# Mutating a minibinder against a DUF7716 protein

The target was a DUF7716 domain-containing protein from Actinomycetes: MLNTGQAGNTTLADIVTLALGLDTGSDEVRDGFPCIYSRLDPETLEGTLECMLERYPVVVDDREVYPEPVVEGGHGLIYYGQQFIDVIDAARSQLDGESVEPFIQALNHYRDNDDFMDF

The starting design was a 65-residue helical minibinder: MSEEGRKEFRKKYRRKIILAYQQYMDSDNPRIRELAGEALAAARAGDYETAIAKYKELMELLRSQ

Co-folded model of the target and the binder:
């Protein structure tokens, strides 16, 4: 289980970089990566997006209930951890470098299309 | 599975299966753990009919609890 514990000035770019340091093809990483939340709800994700990492929502009466820090901060869900890792892993297998921008592009594509990007 | 079925899975079931797995993977009820795991494993293998069937069976079991 991955527990980031990091708060404050975490950006989406930082989170992508963190994930690239992990074995994104493993079930352990996919199962354990936290969800990504933000106070902003942009139509297009950018690497500068300020984010909070937290545990998964719990379903109560067919509704997702976010962790208390997420609710208190007015954050909304950007990505479930498993889906985030899946997008990073799929993109990573097609790319030669660790530049963040192609991964941000892949995250936007998946968010818009519910399908992985082909590079 | 049809193109319509794959689209339905991506839009309606994939996220639910992930969330159900996260919520129930440590359940005290072994059948609940098994169904949650089977739904996710089937989804990861691309067997979306099985994934949906296992997810629905899990939801029915949870309602009976």
């Amino acid at each position: 289980m991955l527990n980031t514990g990091q708060a404050g000035n975490t950006t989406l770019a930082d989170i992508v970089t963190l994930a690239l340091g992990l074995d994104t093809g493993s079930d352990e990483v996919r199962d354990g990566f936290p969800c990504i939340y933000s106070r902003l709800d942009p139509e297009t994700l950018e690497g500068t997006l300020e984010c909070m990492l937290e545990r998964y929502p719990v379903v109560v009466d067919d509704r997702e209930v976010y962790p208390e820090p997420v609710v208190e901060g007015g954050h909304g869900l950007i990505y479930y951890g498993q889906q985030f890792i899946d997008v990073i892993d799929a993109a990573r297998s097609q790319l030669d470098g660790e530049s963040v921008e192609p991964f941000i592009q892949a995250l936007n594509h998946y968010r818009d299309n519910d399908d992985f990007m082909d590079f | 599975m049809s193109e319509e079925g794959r689209k339905e899975f991506r839009k309606k079931y994939r996220r639910k299966i992930i969330l159900a797995y996260q919520q129930y993977m440590d359940s005290d009820n072994p059948r609940i753990r098994e169904l949650a795991g089977e739904a996710l494993a089937a989804a990861r293998a691309g067997d979306y009919e099985t994934a949906i069937a296992k997810y629905k069976e899990l939801m029915e079991l949870l309602r009976s609890q």

The site on the target included acidic residues (Asp27, Asp31, Asp114), a stretch from Tyr56 to Val59, and a patch formed by Tyr80, Gln82 and Gln83. The binder met it mainly with helix 1, joined by Arg44 from helix 2. All structures and binding outcomes here were predicted by computer, not measured. Each mutant was compared with the working design, the best one up to that point.

## 1. L19N

Leu19, in binder helix 1, rested against the target's Pro57, Val59 and Glu64. With asparagine there, predicted affinity decreased sharply, and no reliable binding pose emerged. A polar amide was probably a poor substitute for leucine on this largely nonpolar surface.

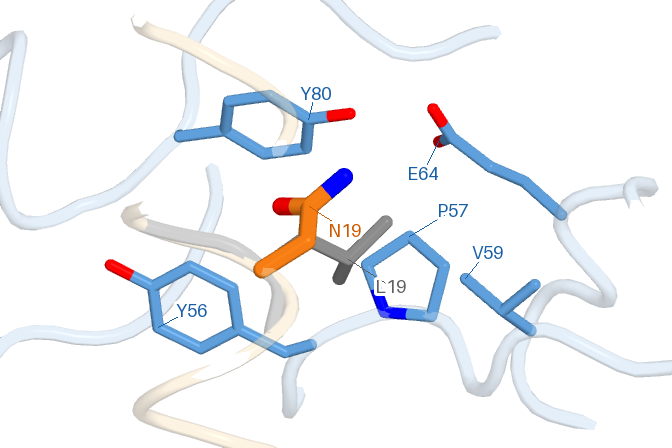
L19N laid onto the earlier pose, with the old side chain gray, the new one orange, and target residues including Pro57, Val59 and Glu64 blue. Each close-up shows one of several predicted models, with close polar atoms joined by dashes; the text follows the consensus of the predictions, so the two can differ.

## 2. M59Q

The binder's Met59, in helix 3, had no lasting contact with the target. Glutamine increased predicted affinity, and this mutant became the working design. The new residue made no stable contact either, so the interface did not explain the gain.

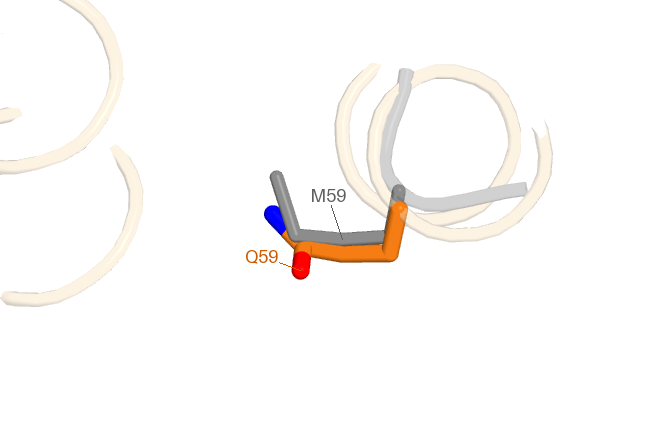
M59Q, with no target residue near enough to draw.

## 3. A53R

Ala53, also in binder helix 3, lay outside the interface. Predicted affinity was about the same with arginine, which found no regular partner on the target. The mutation was not kept.

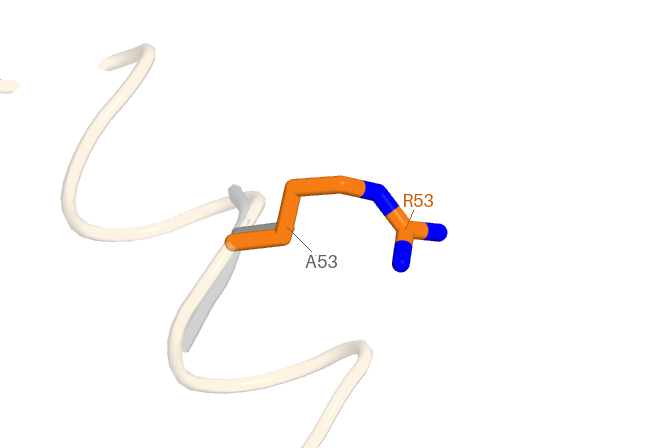
A53R, with no target residue in range.

## 4. L40A

Leu40, in binder helix 2, only grazed the target's Asp31 and Gln82. Trimming it to alanine left predicted affinity essentially unchanged, and leucine stayed. Alanine lost those glancing contacts and several others rearranged, suggesting that this edge position contributed little.

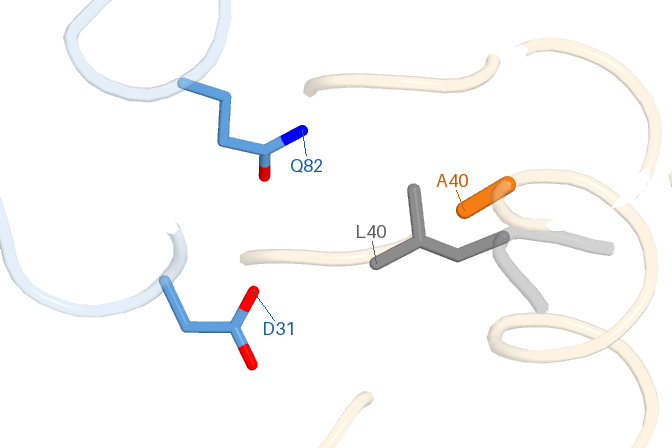
L40A beside target Asp31 and Gln82.

## 5. R44Q

The binder's Arg44 formed salt bridges with target Asp27 and Asp31 and a hydrogen bond with Gln82, despite lying near the target's like-charged Arg30. Glutamine brought a large decrease in predicted affinity, and the binder could not be placed reliably. Losing the attraction to the aspartates likely outweighed any relief from repulsion.

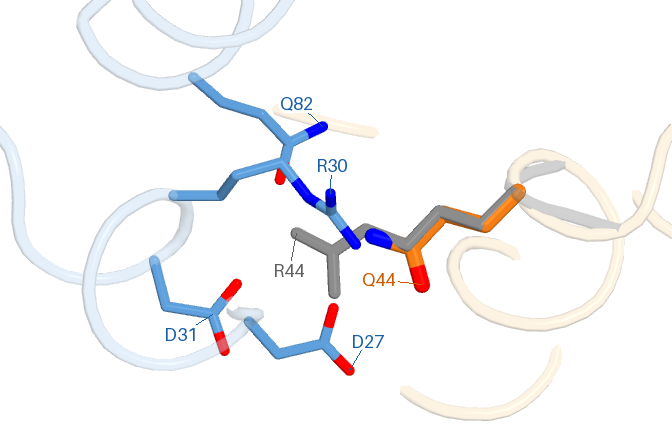
R44Q overlaid on the earlier pose, with target Asp27, Arg30, Asp31 and Gln82.

## 6. R44V

Valine next replaced the same salt-bridging binder arginine. Predicted affinity again decreased steeply, leaving the pose uncertain. With polar and nonpolar replacements faring alike, the position appeared to need arginine's charge, its reach or both.

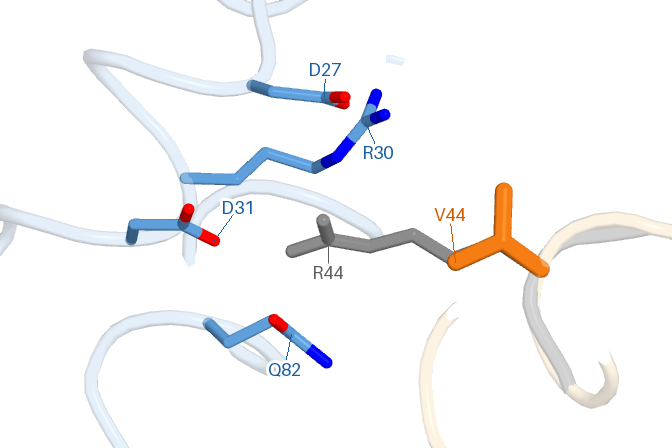
R44V on the earlier pose, among target Asp27, Arg30, Asp31 and Gln82.

## 7. Q23L

Gln23, in binder helix 1, lay against Val58 and Val59 on a target strand and hydrogen-bonded to the latter's backbone. Leucine greatly decreased predicted affinity and gave no dependable complex. It might have suited the valines, but its side chain could not supply that hydrogen bond, a plausible cause of the loss.

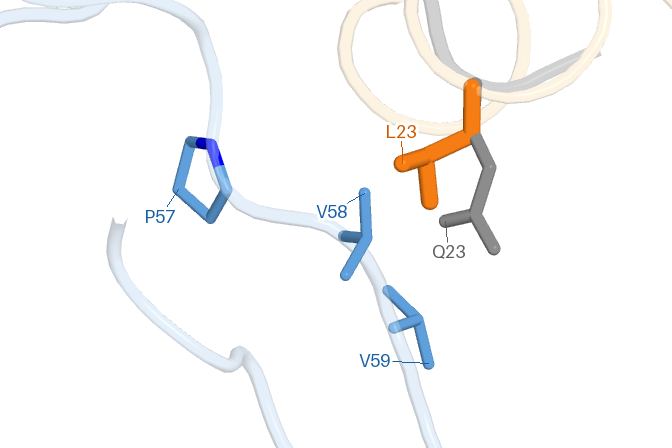
Q23L superimposed on the earlier pose, near target Pro57, Val58 and Val59.

## 8. Y21F

Tyr21, in binder helix 1, both touched and hydrogen-bonded to target Asp31. Predicted affinity decreased with phenylalanine. The ring still met Asp31, but the hydrogen bond was gone. Because the two side chains differ only by a hydroxyl, that bond was probably tyrosine's advantage.

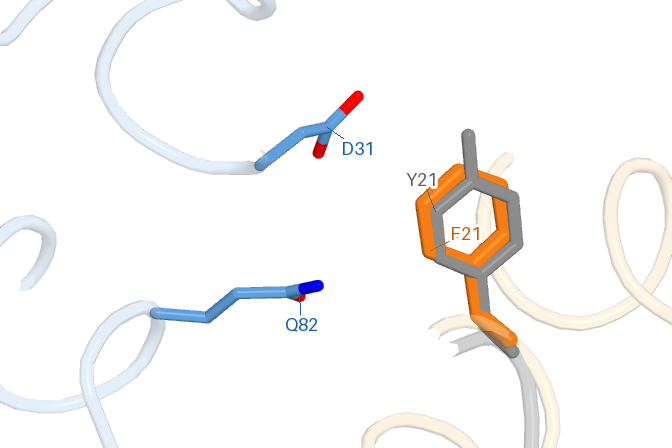
Y21F with target Asp31 and Gln82.

## 9. Q23K

This mutant put lysine in place of binder Gln23, the partner of the target's Val59 backbone. The decrease in predicted affinity was large, and no clear pose remained. Lysine can donate hydrogen bonds, so the amide's geometry or neutrality seemed to matter too.

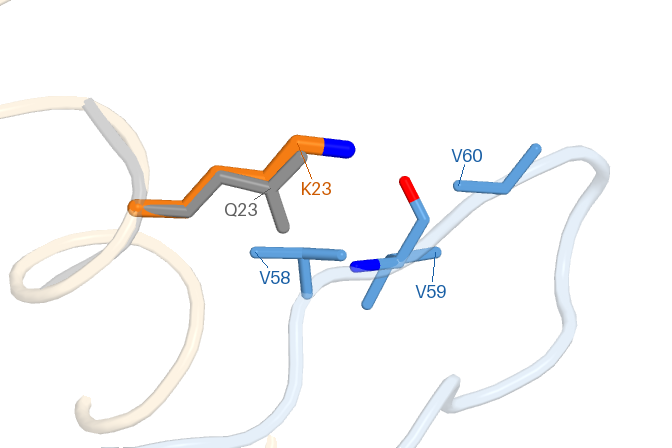
Q23K laid onto the earlier pose, alongside target Val58, Val59 and Val60.

## 10. R10H

Arg10, in binder helix 1, leaned on target Asp114 and hydrogen-bonded to its backbone. On mutation to histidine, predicted affinity decreased sharply and the binder's placement became doubtful. A shorter, mostly neutral side chain may have been less suited to this acidic loop.

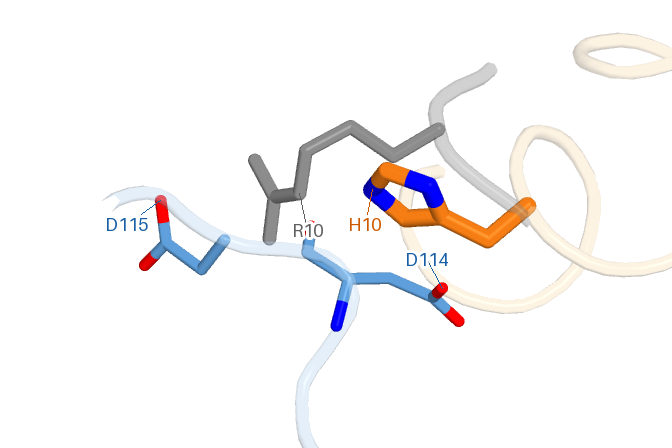
R10H near target Asp114 and Asp115.

## 11. Q23F

Binder Gln23, beside target Val58 and Val59, was now changed to phenylalanine. Predicted affinity decreased heavily, with no trustworthy pose. Aliphatic, charged and aromatic replacements had all been costly, pointing to a specific fit between the glutamine amide and the strand's backbone.

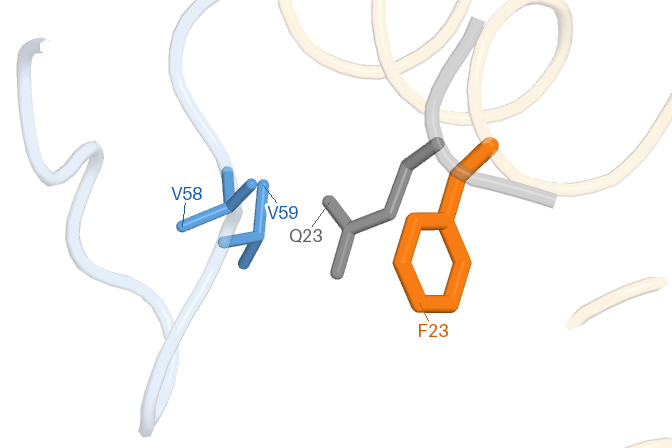
Q23F next to target Val58 and Val59.

## 12. I18T

Ile18, in binder helix 1, nestled against the target's Tyr56, Gln82 and Gln83. Threonine decreased predicted affinity. It touched target Tyr80 and Gln82 but no longer Tyr56 or Gln83, and other contacts shifted. The smaller, more polar side chain probably filled this patch less well.

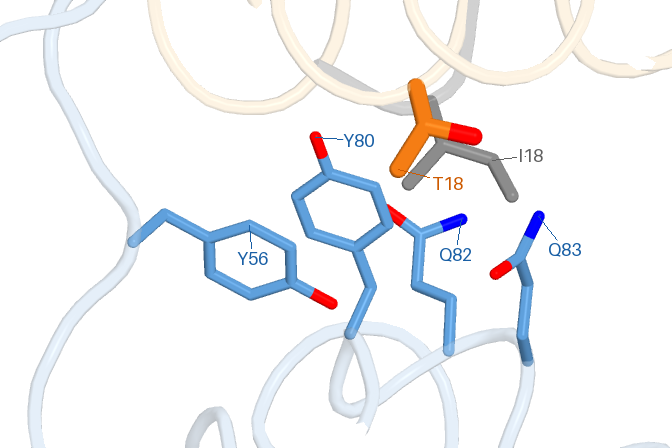
I18T amid target Tyr56, Tyr80, Gln82 and Gln83.

## 13. I18L

Leucine was then tried for binder Ile18, against the same tyrosine and glutamines. Predicted affinity held roughly level, so isoleucine remained. Leucine preserved those contacts and added target Tyr80. Taken with threonine, this suggested that nonpolar bulk mattered more than exact branching.

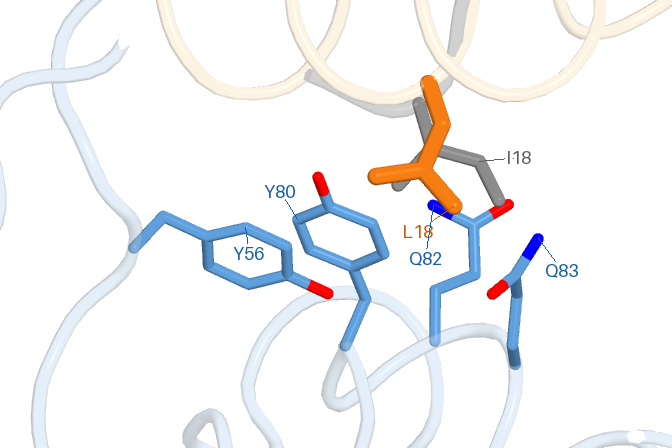
I18L with target Tyr56, Tyr80, Gln82 and Gln83.

## 14. Q22V

Gln22, in binder helix 1, hydrogen-bonded to the backbone of target Asp31 and lay against target Tyr56. Valine caused a steep decrease in predicted affinity, and no convincing complex formed. Its short side chain cannot hydrogen-bond and is less favorable in a helix, either of which could have contributed.

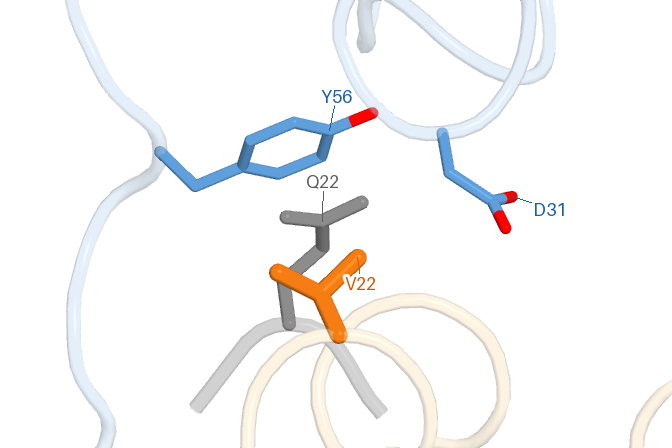
Q22V near target Asp31 and Tyr56.

## 15. R15H

In the working design, Arg15 of binder helix 1 contacted the target's Tyr80 and Gln83 and formed a salt bridge with its Asp114. Predicted affinity increased with histidine, and R15H was carried forward alongside M59Q. Histidine kept only the Tyr80 contact, while binder Arg14 traded a hydrogen bond to target Tyr110 for a salt bridge with target Asp86. A compact ring may have suited Tyr80, though the neighbor's rearrangement could also have helped.

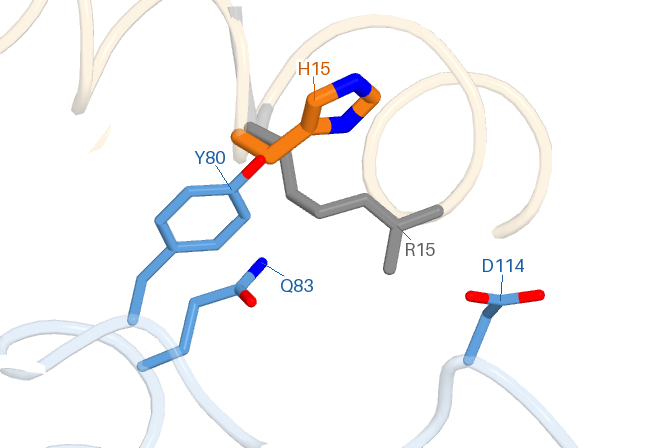
R15H with target Tyr80, Gln83 and Asp114.

## 16. Y48M

Tyr48, in binder helix 3, made no persistent contact with the target. Methionine produced a large increase in predicted affinity and joined the working design.

The new residue also stayed out of the interface, but contacts changed elsewhere. Binder Arg14 switched from target Asp86 to Asp114, binder Ile18 reached target Tyr80, and binder Gln22 gained a hydrogen bond to target Gln82. Binder Arg10 let go of Asp114. Altered packing among the binder's helices might have adjusted its binding face, although the contacts did not establish a cause.

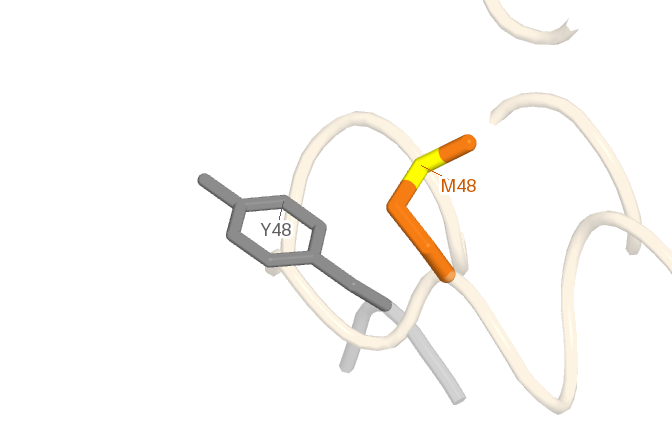
Y48M, with no target residue close enough to show.

## 17. A53R

Binder Ala53, still without a target partner, was changed to arginine again in the updated working design. Predicted affinity scarcely moved, and the mutation was set aside. Arginine again made no lasting contact, while binder Ile18 picked up target Tyr56 and binder Gln22 lost its bond to target Gln82.

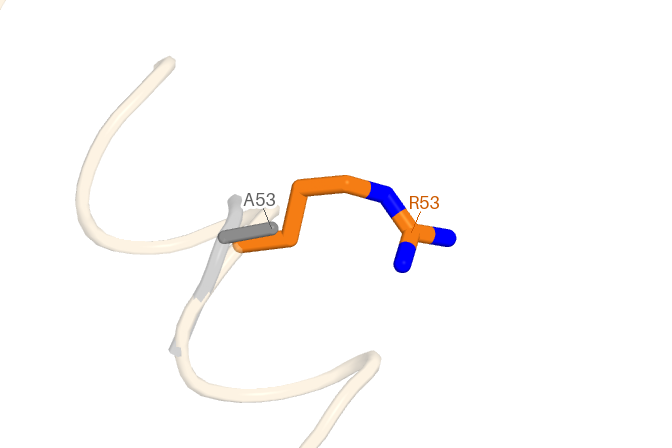
A53R, with no target residue within drawing distance.

## 18. K11H

Lys11, in binder helix 1, only brushed the target's Arg111 and Asp114. Histidine decreased predicted affinity and was not kept. It hydrogen-bonded to target Tyr110, touched Asp114 and made a backbone hydrogen bond with target Gln83. However, the pose shifted, separating binder Arg14 from target Asp114 and binder Ile18 from target Tyr80 and Gln83. The new contacts apparently did not repay those losses.

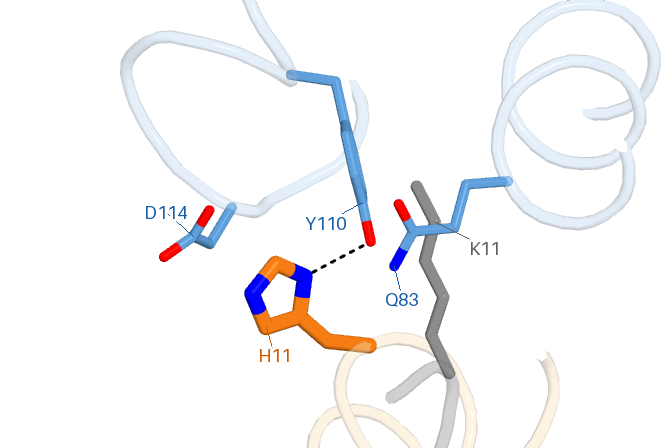
K11H with the old binder laid onto the new pose, near target Gln83, Tyr110 and Asp114.

## What this target wants from a binder

The best design combined M59Q, R15H and Y48M, and its predicted affinity was far above that of the start.

Its sequence was: MSEEGRKEFRKKYRHKIILAYQQYMDSDNPRIRELAGEALAAARAGDMETAIAKYKELQELLRSQ

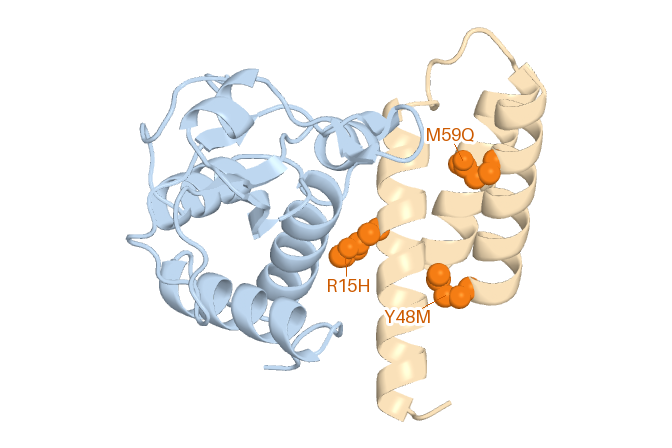
The final complex, with the target pale blue, the binder pale orange and the side chains changed by R15H, Y48M and M59Q as orange spheres.

The predictions favored an interface carried by binder helix 1. It used nonpolar bulk at positions 18 (isoleucine or leucine) and 19 (leucine), a tyrosine hydroxyl at 21 for target Asp31, and glutamines at 22 and 23 to bond with the target's backbone. Histidine was preferred to arginine at 15, against target Tyr80.

Binder arginines complemented the target's acidic residues. In the final model, Arg14 paired with target Asp114 and Arg44 with target Asp86, in place of its original partners. Arginine was also favored over histidine at binder position 10, although its contacts later disappeared. Away from the interface, the predictions favored Met48 and Gln59 in binder helix 3, for reasons that remained unclear.

The predictions argued against making binder positions 18 or 19 small and polar, removing the hydrogen-bonding groups at 21 to 23, putting lysine at 23, neutralizing Arg44, or adding contacts at position 11 at the expense of the existing pose.